The target is an Rrf2 family transcriptional regulator from the Terrabacteria group. The site on it combines a helical surface with neighbouring strands and a glycine-rich loop, and the binder is a helical miniprotein of 65 residues.

Target sequence: MQLTRRAEYAIRTMLDIASNLDDQPLMSKEIAARQDIPPNFLIQIVPELRSAGLIHTVRGSGGGIYLTKKPSEITLRYIVEAIEGPIALNQCLIGDASCERKPRCPVHEVWALAQKQMLAVLEATTLAGLVDQSQSGKKASKTSAPTDVAGKINNEVELEV

Starting binder: PTEEEEEEYEEAEELAEKIYDEVRALDIDDEDEYNEARDKIVEKYAEENEDAIWVYIYYVASEAQ

This is the structural model for those sequences.
Amino acid sequence: MQLTRRAEYAIRTMLDIASNLDDQPLMSKEIAARQDIPPNFLIQIVPELRSAGLIHTVRGSGGGIYLTKKPSEITLRYIVEAIEGPIALNQCLIGDASCERKPRCPVHEVWALAQKQMLAVLEATTLAGLVDQSQSGKKASKTSAPTDVAGKINNEVELEV
Amino acid sequence: PTEEEEEEYEEAEELAEKIYDEVRALDIDDEDEYNEARDKIVEKYAEENEDAIWVYIYYVASEAQ
Repeated sequence: MQLTRRAEYAIRTMLDIASNLDDQPLMSKEIAARQDIPPNFLIQIVPELRSAGLIHTVRGSGGGIYLTKKPSEITLRYIVEAIEGPIALNQCLIGDASCERKPRCPVHEVWALAQKQMLAVLEATTLAGLVDQSQSGKKASKTSAPTDVAGKINNEVELEV
Repeated sequence: PTEEEEEEYEEAEELAEKIYDEVRALDIDDEDEYNEARDKIVEKYAEENEDAIWVYIYYVASEAQ
């Protein structure tokens, strides 16, 4: 399974909006420029995101794009399924898909479990979490320690002689 | 917005409305052929004014209800 370019660009679009909330309404031209998105993809993506209830659009010289929900309420699963429809790892998992081998197929349940785990990760991943990670969510563990208040970076690696 | 920025938007809007009308007139069932024809229409008007694309996006989004 591979996400389409349309899904990839939709995720970039939503992340860009969530990263620039204070500048709303955002112009689609500027989103495309910042995220390196071809305009023809936005022709399809923006209406789909609006139809899914993820954004509002306003026409006019003072118009643009607004986020409709808090970033904490928007999951990666929500965005991907708005563009792609229901996610499936294998054809035998699609809707009422009946693989002729399903009653005798030892791998069907493996695919179902793998898909469930993948969807759980996508469902747990919110735009708010991704934005926090990129802006200020420095991990306590490594290179960007919380003590870097003076712009100082602790790049300590246990050194050995 | 400046008076010049509003005039530029209105020029792009006029072209975006033409794009919208021509795309609505397409009678193509195949999705890939439809998208290709739409993209050609968009490109034609974008050669005249590139901003027509960006205004057209809002037309599709708000008129598709």

All structures and outcomes here are model predictions, untested by experiment. Each candidate makes one substitution in the baseline, the best design so far.

## Candidate 1: Y59Q

Y59, in the binder's third helix, rests against the target's loop residue R59. Is it true that Y59Q would impair recognition?

True, recognition is predicted to suffer. No reliable bound structure emerges, perhaps because this position prefers a less polar side chain than glutamine.

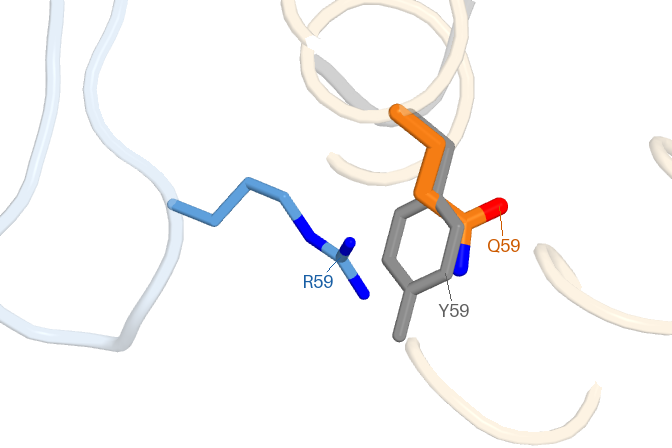
Y59Q beside target R59, with the old side chain gray, the new one orange and target residues blue. Only one of the repeated predictions is pictured each time, with dashes for its possible hydrogen bonds; a bond that most other predictions lack is treated as absent in the text.

## Candidate 2: I57F

Binder I57, also in the third helix, sits against the target's L42, I43 and V46. Does the binder do better with I57F?

No, predicted binding is far worse, and the model cannot place the binder with confidence. Phenylalanine is hydrophobic too, but its rigid ring probably fits this patch poorly.

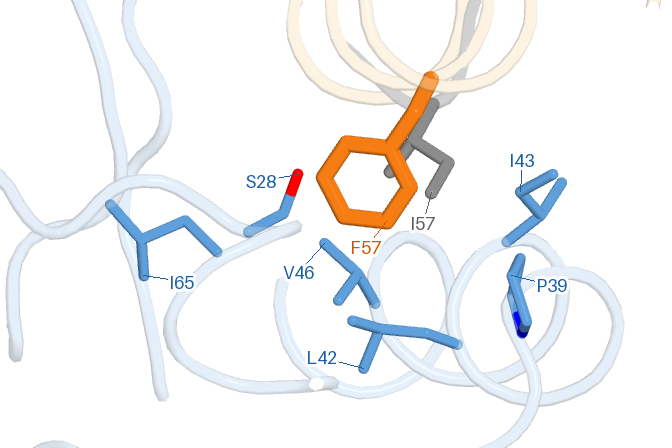
I57F with target L42, I43 and V46.

## Candidate 3: I57S

I57S puts a small polar residue against that same patch. Where does it land relative to the baseline?

Below it in the predictions, with no dependable docking. Serine likely leaves the hydrophobic surface poorly covered, though it costs less than phenylalanine.

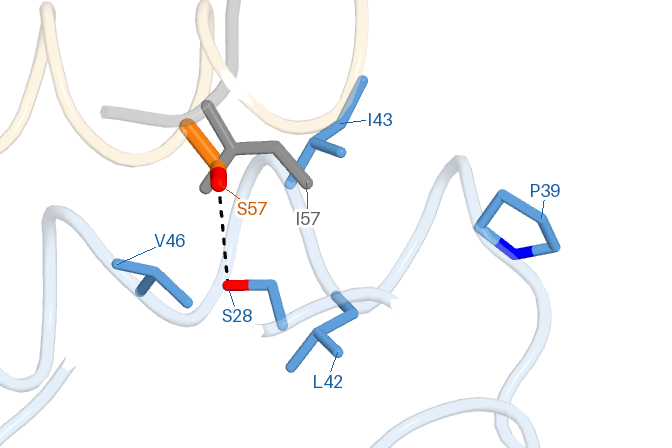
I57S facing target L42, I43 and V46.

## Candidate 4: W54L

W54, in the binder's third helix, lies across the target's S28, K29, A32 and P39. With W54L, is binding tightened or loosened?

Greatly loosened, by the look of the model, which settles on no convincing complex. Leucine presumably cannot span what the broad indole ring covers.

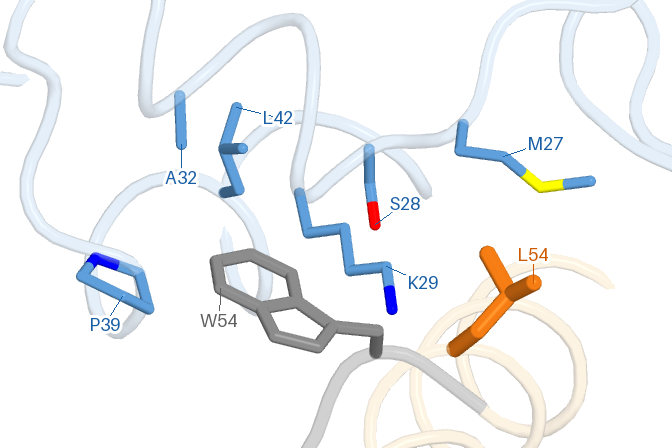
W54L among target S28, K29, A32 and P39.

## Candidate 5: I53N

The neighbouring binder residue, I53, leans on the target's P39. Can you tell whether binding gets worse or better with I53N?

Much worse, the prediction says, and the binder's placement becomes uncertain. Proline's ring offers a nonpolar surface, probably a poor partner for asparagine's amide.

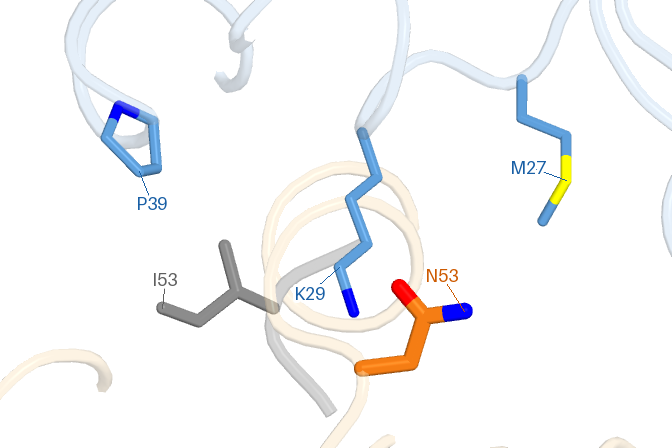
I53N laid onto the earlier design's pose, near target K29 and P39.

## Candidate 6: I57W

I57W replaces the binder isoleucine facing the target's L42, I43 and V46 with tryptophan. This would impair recognition: true?

True, and severely so in the model, which finds no trustworthy arrangement. With both aromatics and serine losing, this position appears to need a medium-sized aliphatic side chain.

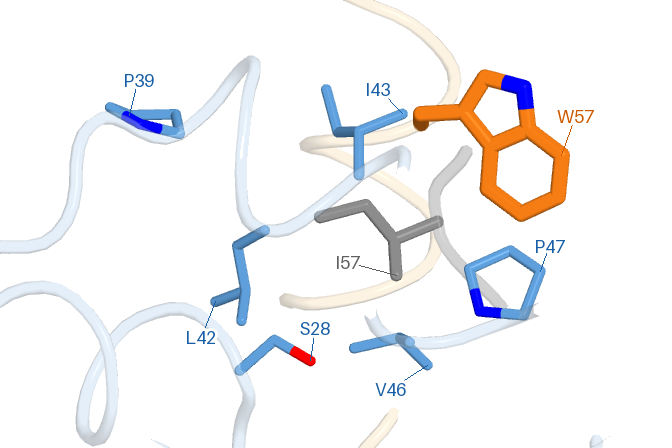
I57W with target L42, I43, V46 and P47.

## Candidate 7: N35Y

N35, in the binder's second helix, only grazes the target's Q44. Does the binder hold the target better with N35Y?

Yes, it is predicted to. Y35 lies against Q44 and hydrogen-bonds to it, probably because tyrosine reaches farther than asparagine. Binder Y58 loses its packing with target S28 and I65, but on balance N35Y wins and joins the baseline.

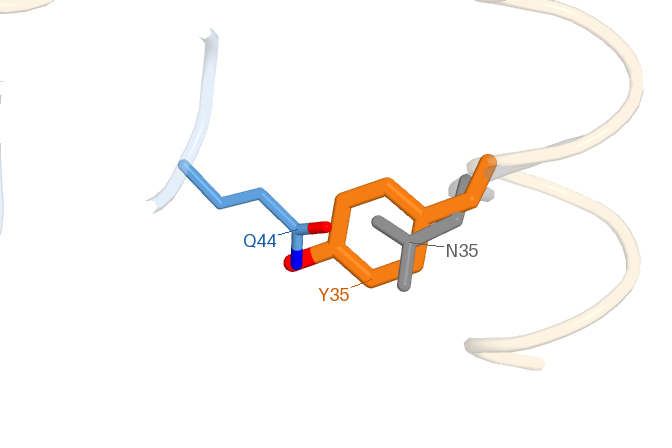
N35Y beside target Q44.

## Candidate 8: V60L

V60, in the binder's third helix, touches the target's P47. Where does V60L land against the new baseline?

Far below it, as computed. L60 still meets P47, and binder Y58 regains its packing on target S28, but binder A61 loses touch with P47. The longer leucine may prop the helix away from the target.

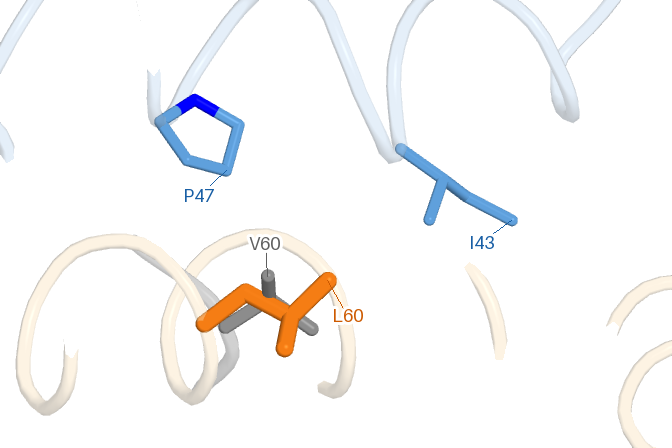
V60L near target I43 and P47.

## Candidate 9: Y56F

Y56, in the binder's third helix, presses on the target's I43. Does Y56F, which removes only the hydroxyl, tighten or loosen binding?

It loosens predicted binding sharply. F56 still contacts I43, while binder Y35 stops packing against target Q44. The hydroxyl might help organise the binder, but the contacts do not explain so large a drop.

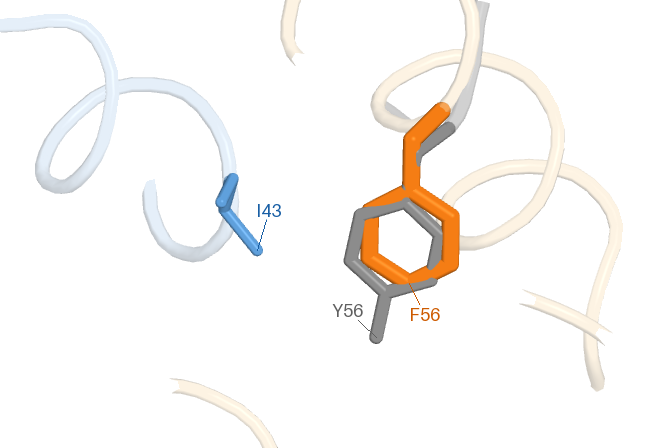
Y56F against target I43.

## Candidate 10: R38K

R38 reaches from the binder's second helix to the target's I43. Would you expect R38K to make binding worse or better?

Much worse, according to the model, and no credible bound structure remains. Lysine keeps the charge, so arginine's length or flat guanidinium group is probably what matters.

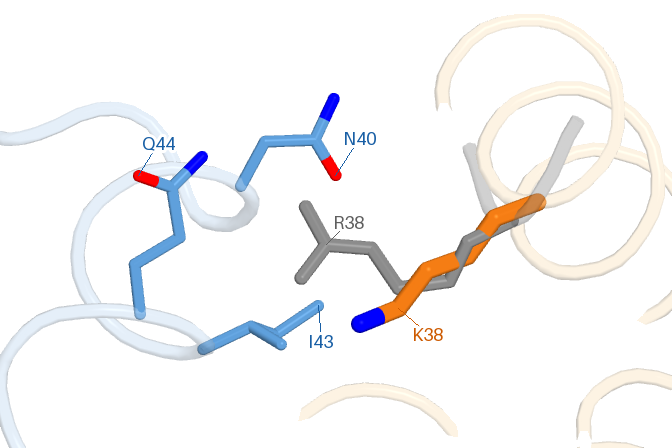
R38K near target N40, I43 and Q44.

## Candidate 11: V42M

V42, a turn along the same binder helix, also contacts the target's I43. Is it true that V42M would impair recognition?

True, predicted recognition falls steeply, leaving the docking unresolved. Long, flexible methionine may crowd a space that suits compact valine.

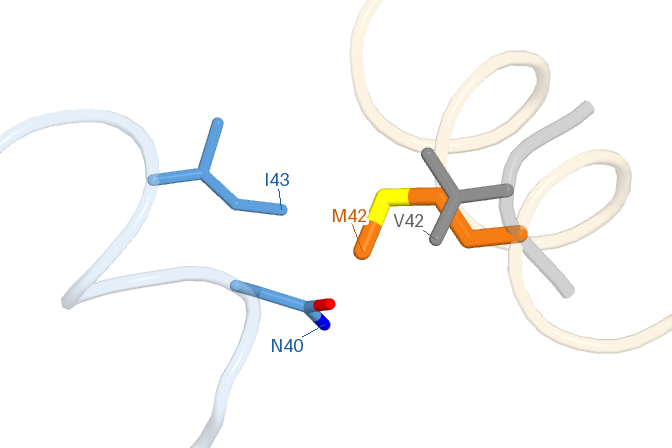
V42M near target N40 and I43.

## Candidate 12: Y59I

Y59I returns to the binder tyrosine resting on the target's R59. Does it give better binding?

Yes, better in the model. I59 hardly reaches the arginine, but the binder's first-helix E13 and E17 now form salt bridges with it. Binder Y58 recovers contact with target I65, while binder A64 leaves target P47.

Removing the ring may let the glutamates approach. Since glutamine lost here, room alone seems insufficient, and isoleucine's nonpolar character may count too. The baseline becomes N35Y/Y59I.

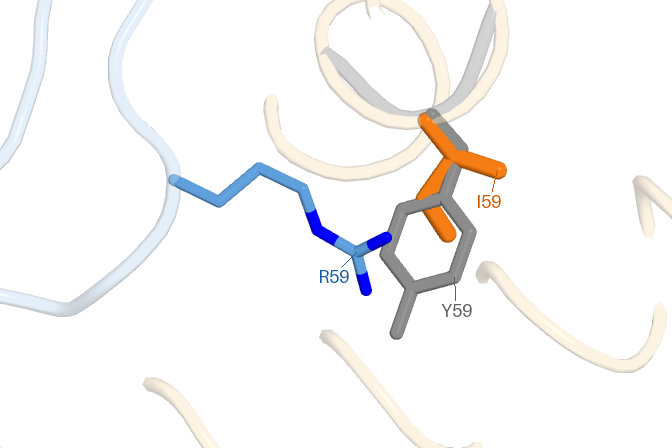
Y59I beside target R59.

## Candidate 13: E43D

E43, in the binder's second helix, has no lasting contact with the target. Where does E43D land relative to the baseline?

On par, as predicted. D43 just brushes target N40, so keeping the charge at this peripheral position apparently changes little. E43 stays.

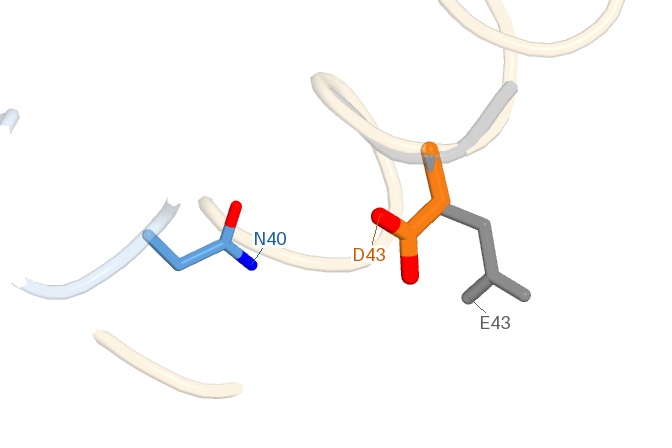
E43D near target N40.

## Candidate 14: Y58E

Y58, in the binder's third helix, hydrogen-bonds to the side chain and backbone of target S28 and nestles against S28, T57, G64 and I65. With Y58E, is binding tightened or loosened?

Tightened, by the look of the prediction. E58 gives up those contacts to lie along target R59 and hydrogen-bond to the backbone of target G60. Binder S62 now touches R59, and binder A64 returns to target P47.

A flexible acid plausibly suits this positively charged loop, with its exposed backbone, better than a bulky ring. Y58E is carried forward.

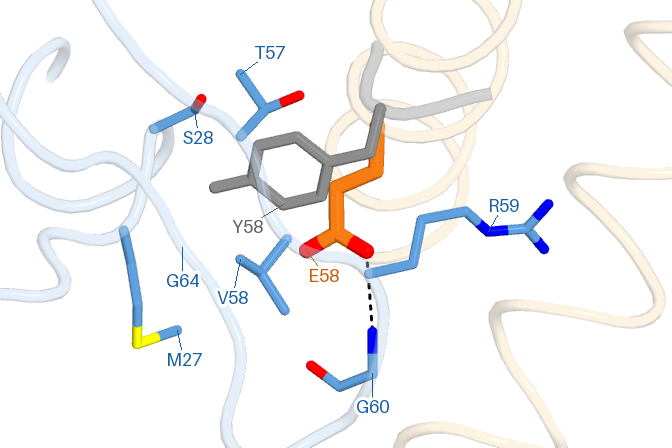
Y58E with target S28, T57, R59, G60 and G64.

## Candidate 15: S62E

S62, late in the binder's third helix, now sits against the target's R59. Can you tell whether S62E makes binding worse or better?

Most likely neither, the model suggests. E62 keeps the contact and adds a salt bridge to R59, but with acids already around that arginine, another may offer little. S62 remains.

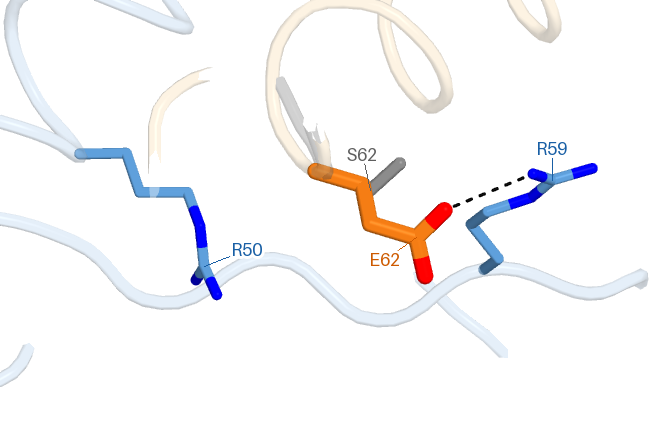
S62E with target R50 and R59.

## Candidate 16: E13Q

E13, in the binder's first helix, forms a salt bridge with the target's R59. E13Q would impair recognition: true?

Not true; predicted recognition stays steady. Q13 makes only glancing contact with R59, so the bridge seems dispensable, perhaps because binder E58 is still nearby. The baseline keeps E13.

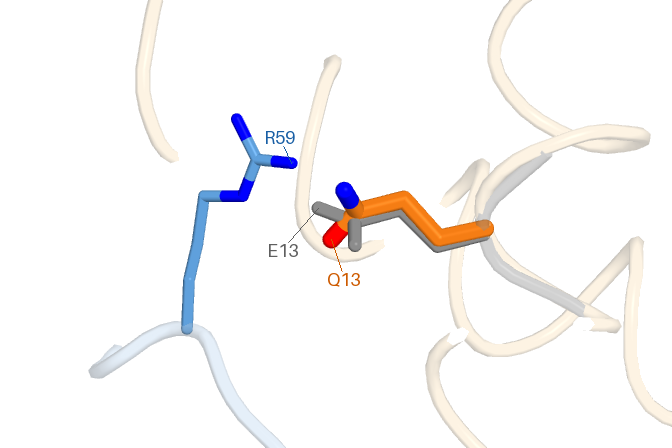
E13Q beside target R59.

## What the target wants

The best design is N35Y/Y58E/Y59I, predicted to bind far better than the start, with a confidently modelled interface.

Final binder: PTEEEEEEYEEAEELAEKIYDEVRALDIDDEDEYYEARDKIVEKYAEENEDAIWVYIEIVASEAQ

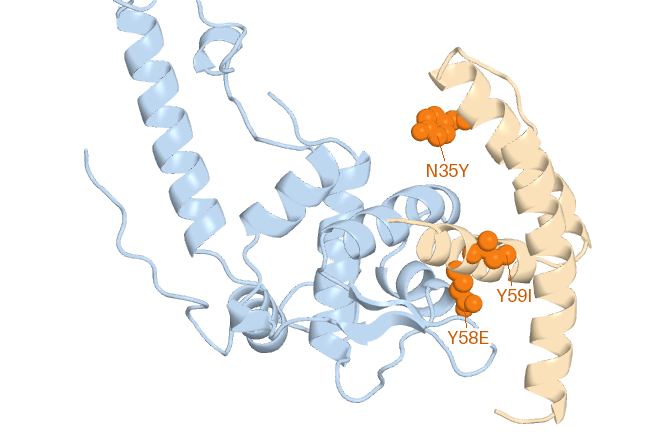
The whole final complex, with the target pale blue, the binder pale orange and the side chains that differ from the start as orange spheres.

The predictions favor a closely fitted, largely hydrophobic core on the target's helices. Binder W54 supplies a broad ring across target S28, K29, A32 and P39, with nonpolar I53 beside it. Binder I57 fits target L42, I43 and V46, while binder R38, V42 and Y56 surround I43 and compact V60 meets target P47.

Around that core, they favor a tyrosine at binder position 35 to reach target Q44, a glutamate at 58 for the target's R59 and G60, and isoleucine over tyrosine or glutamine at 59. Binder Y9 on target G60 and S61, the salt bridge from binder D51 to target K29, and backbone hydrogen bonds from binder A61 and A64 to target R50 also appear, though no candidate tests them.

The predictions argue against added bulk at binder positions 42, 57 and 60, small polar residues at 53 and 57, and shrinking W54. Even R38K and Y56F are costly, whereas adding or removing a single salt bridge to target R59, at binder position 62 or 13, makes little predicted difference.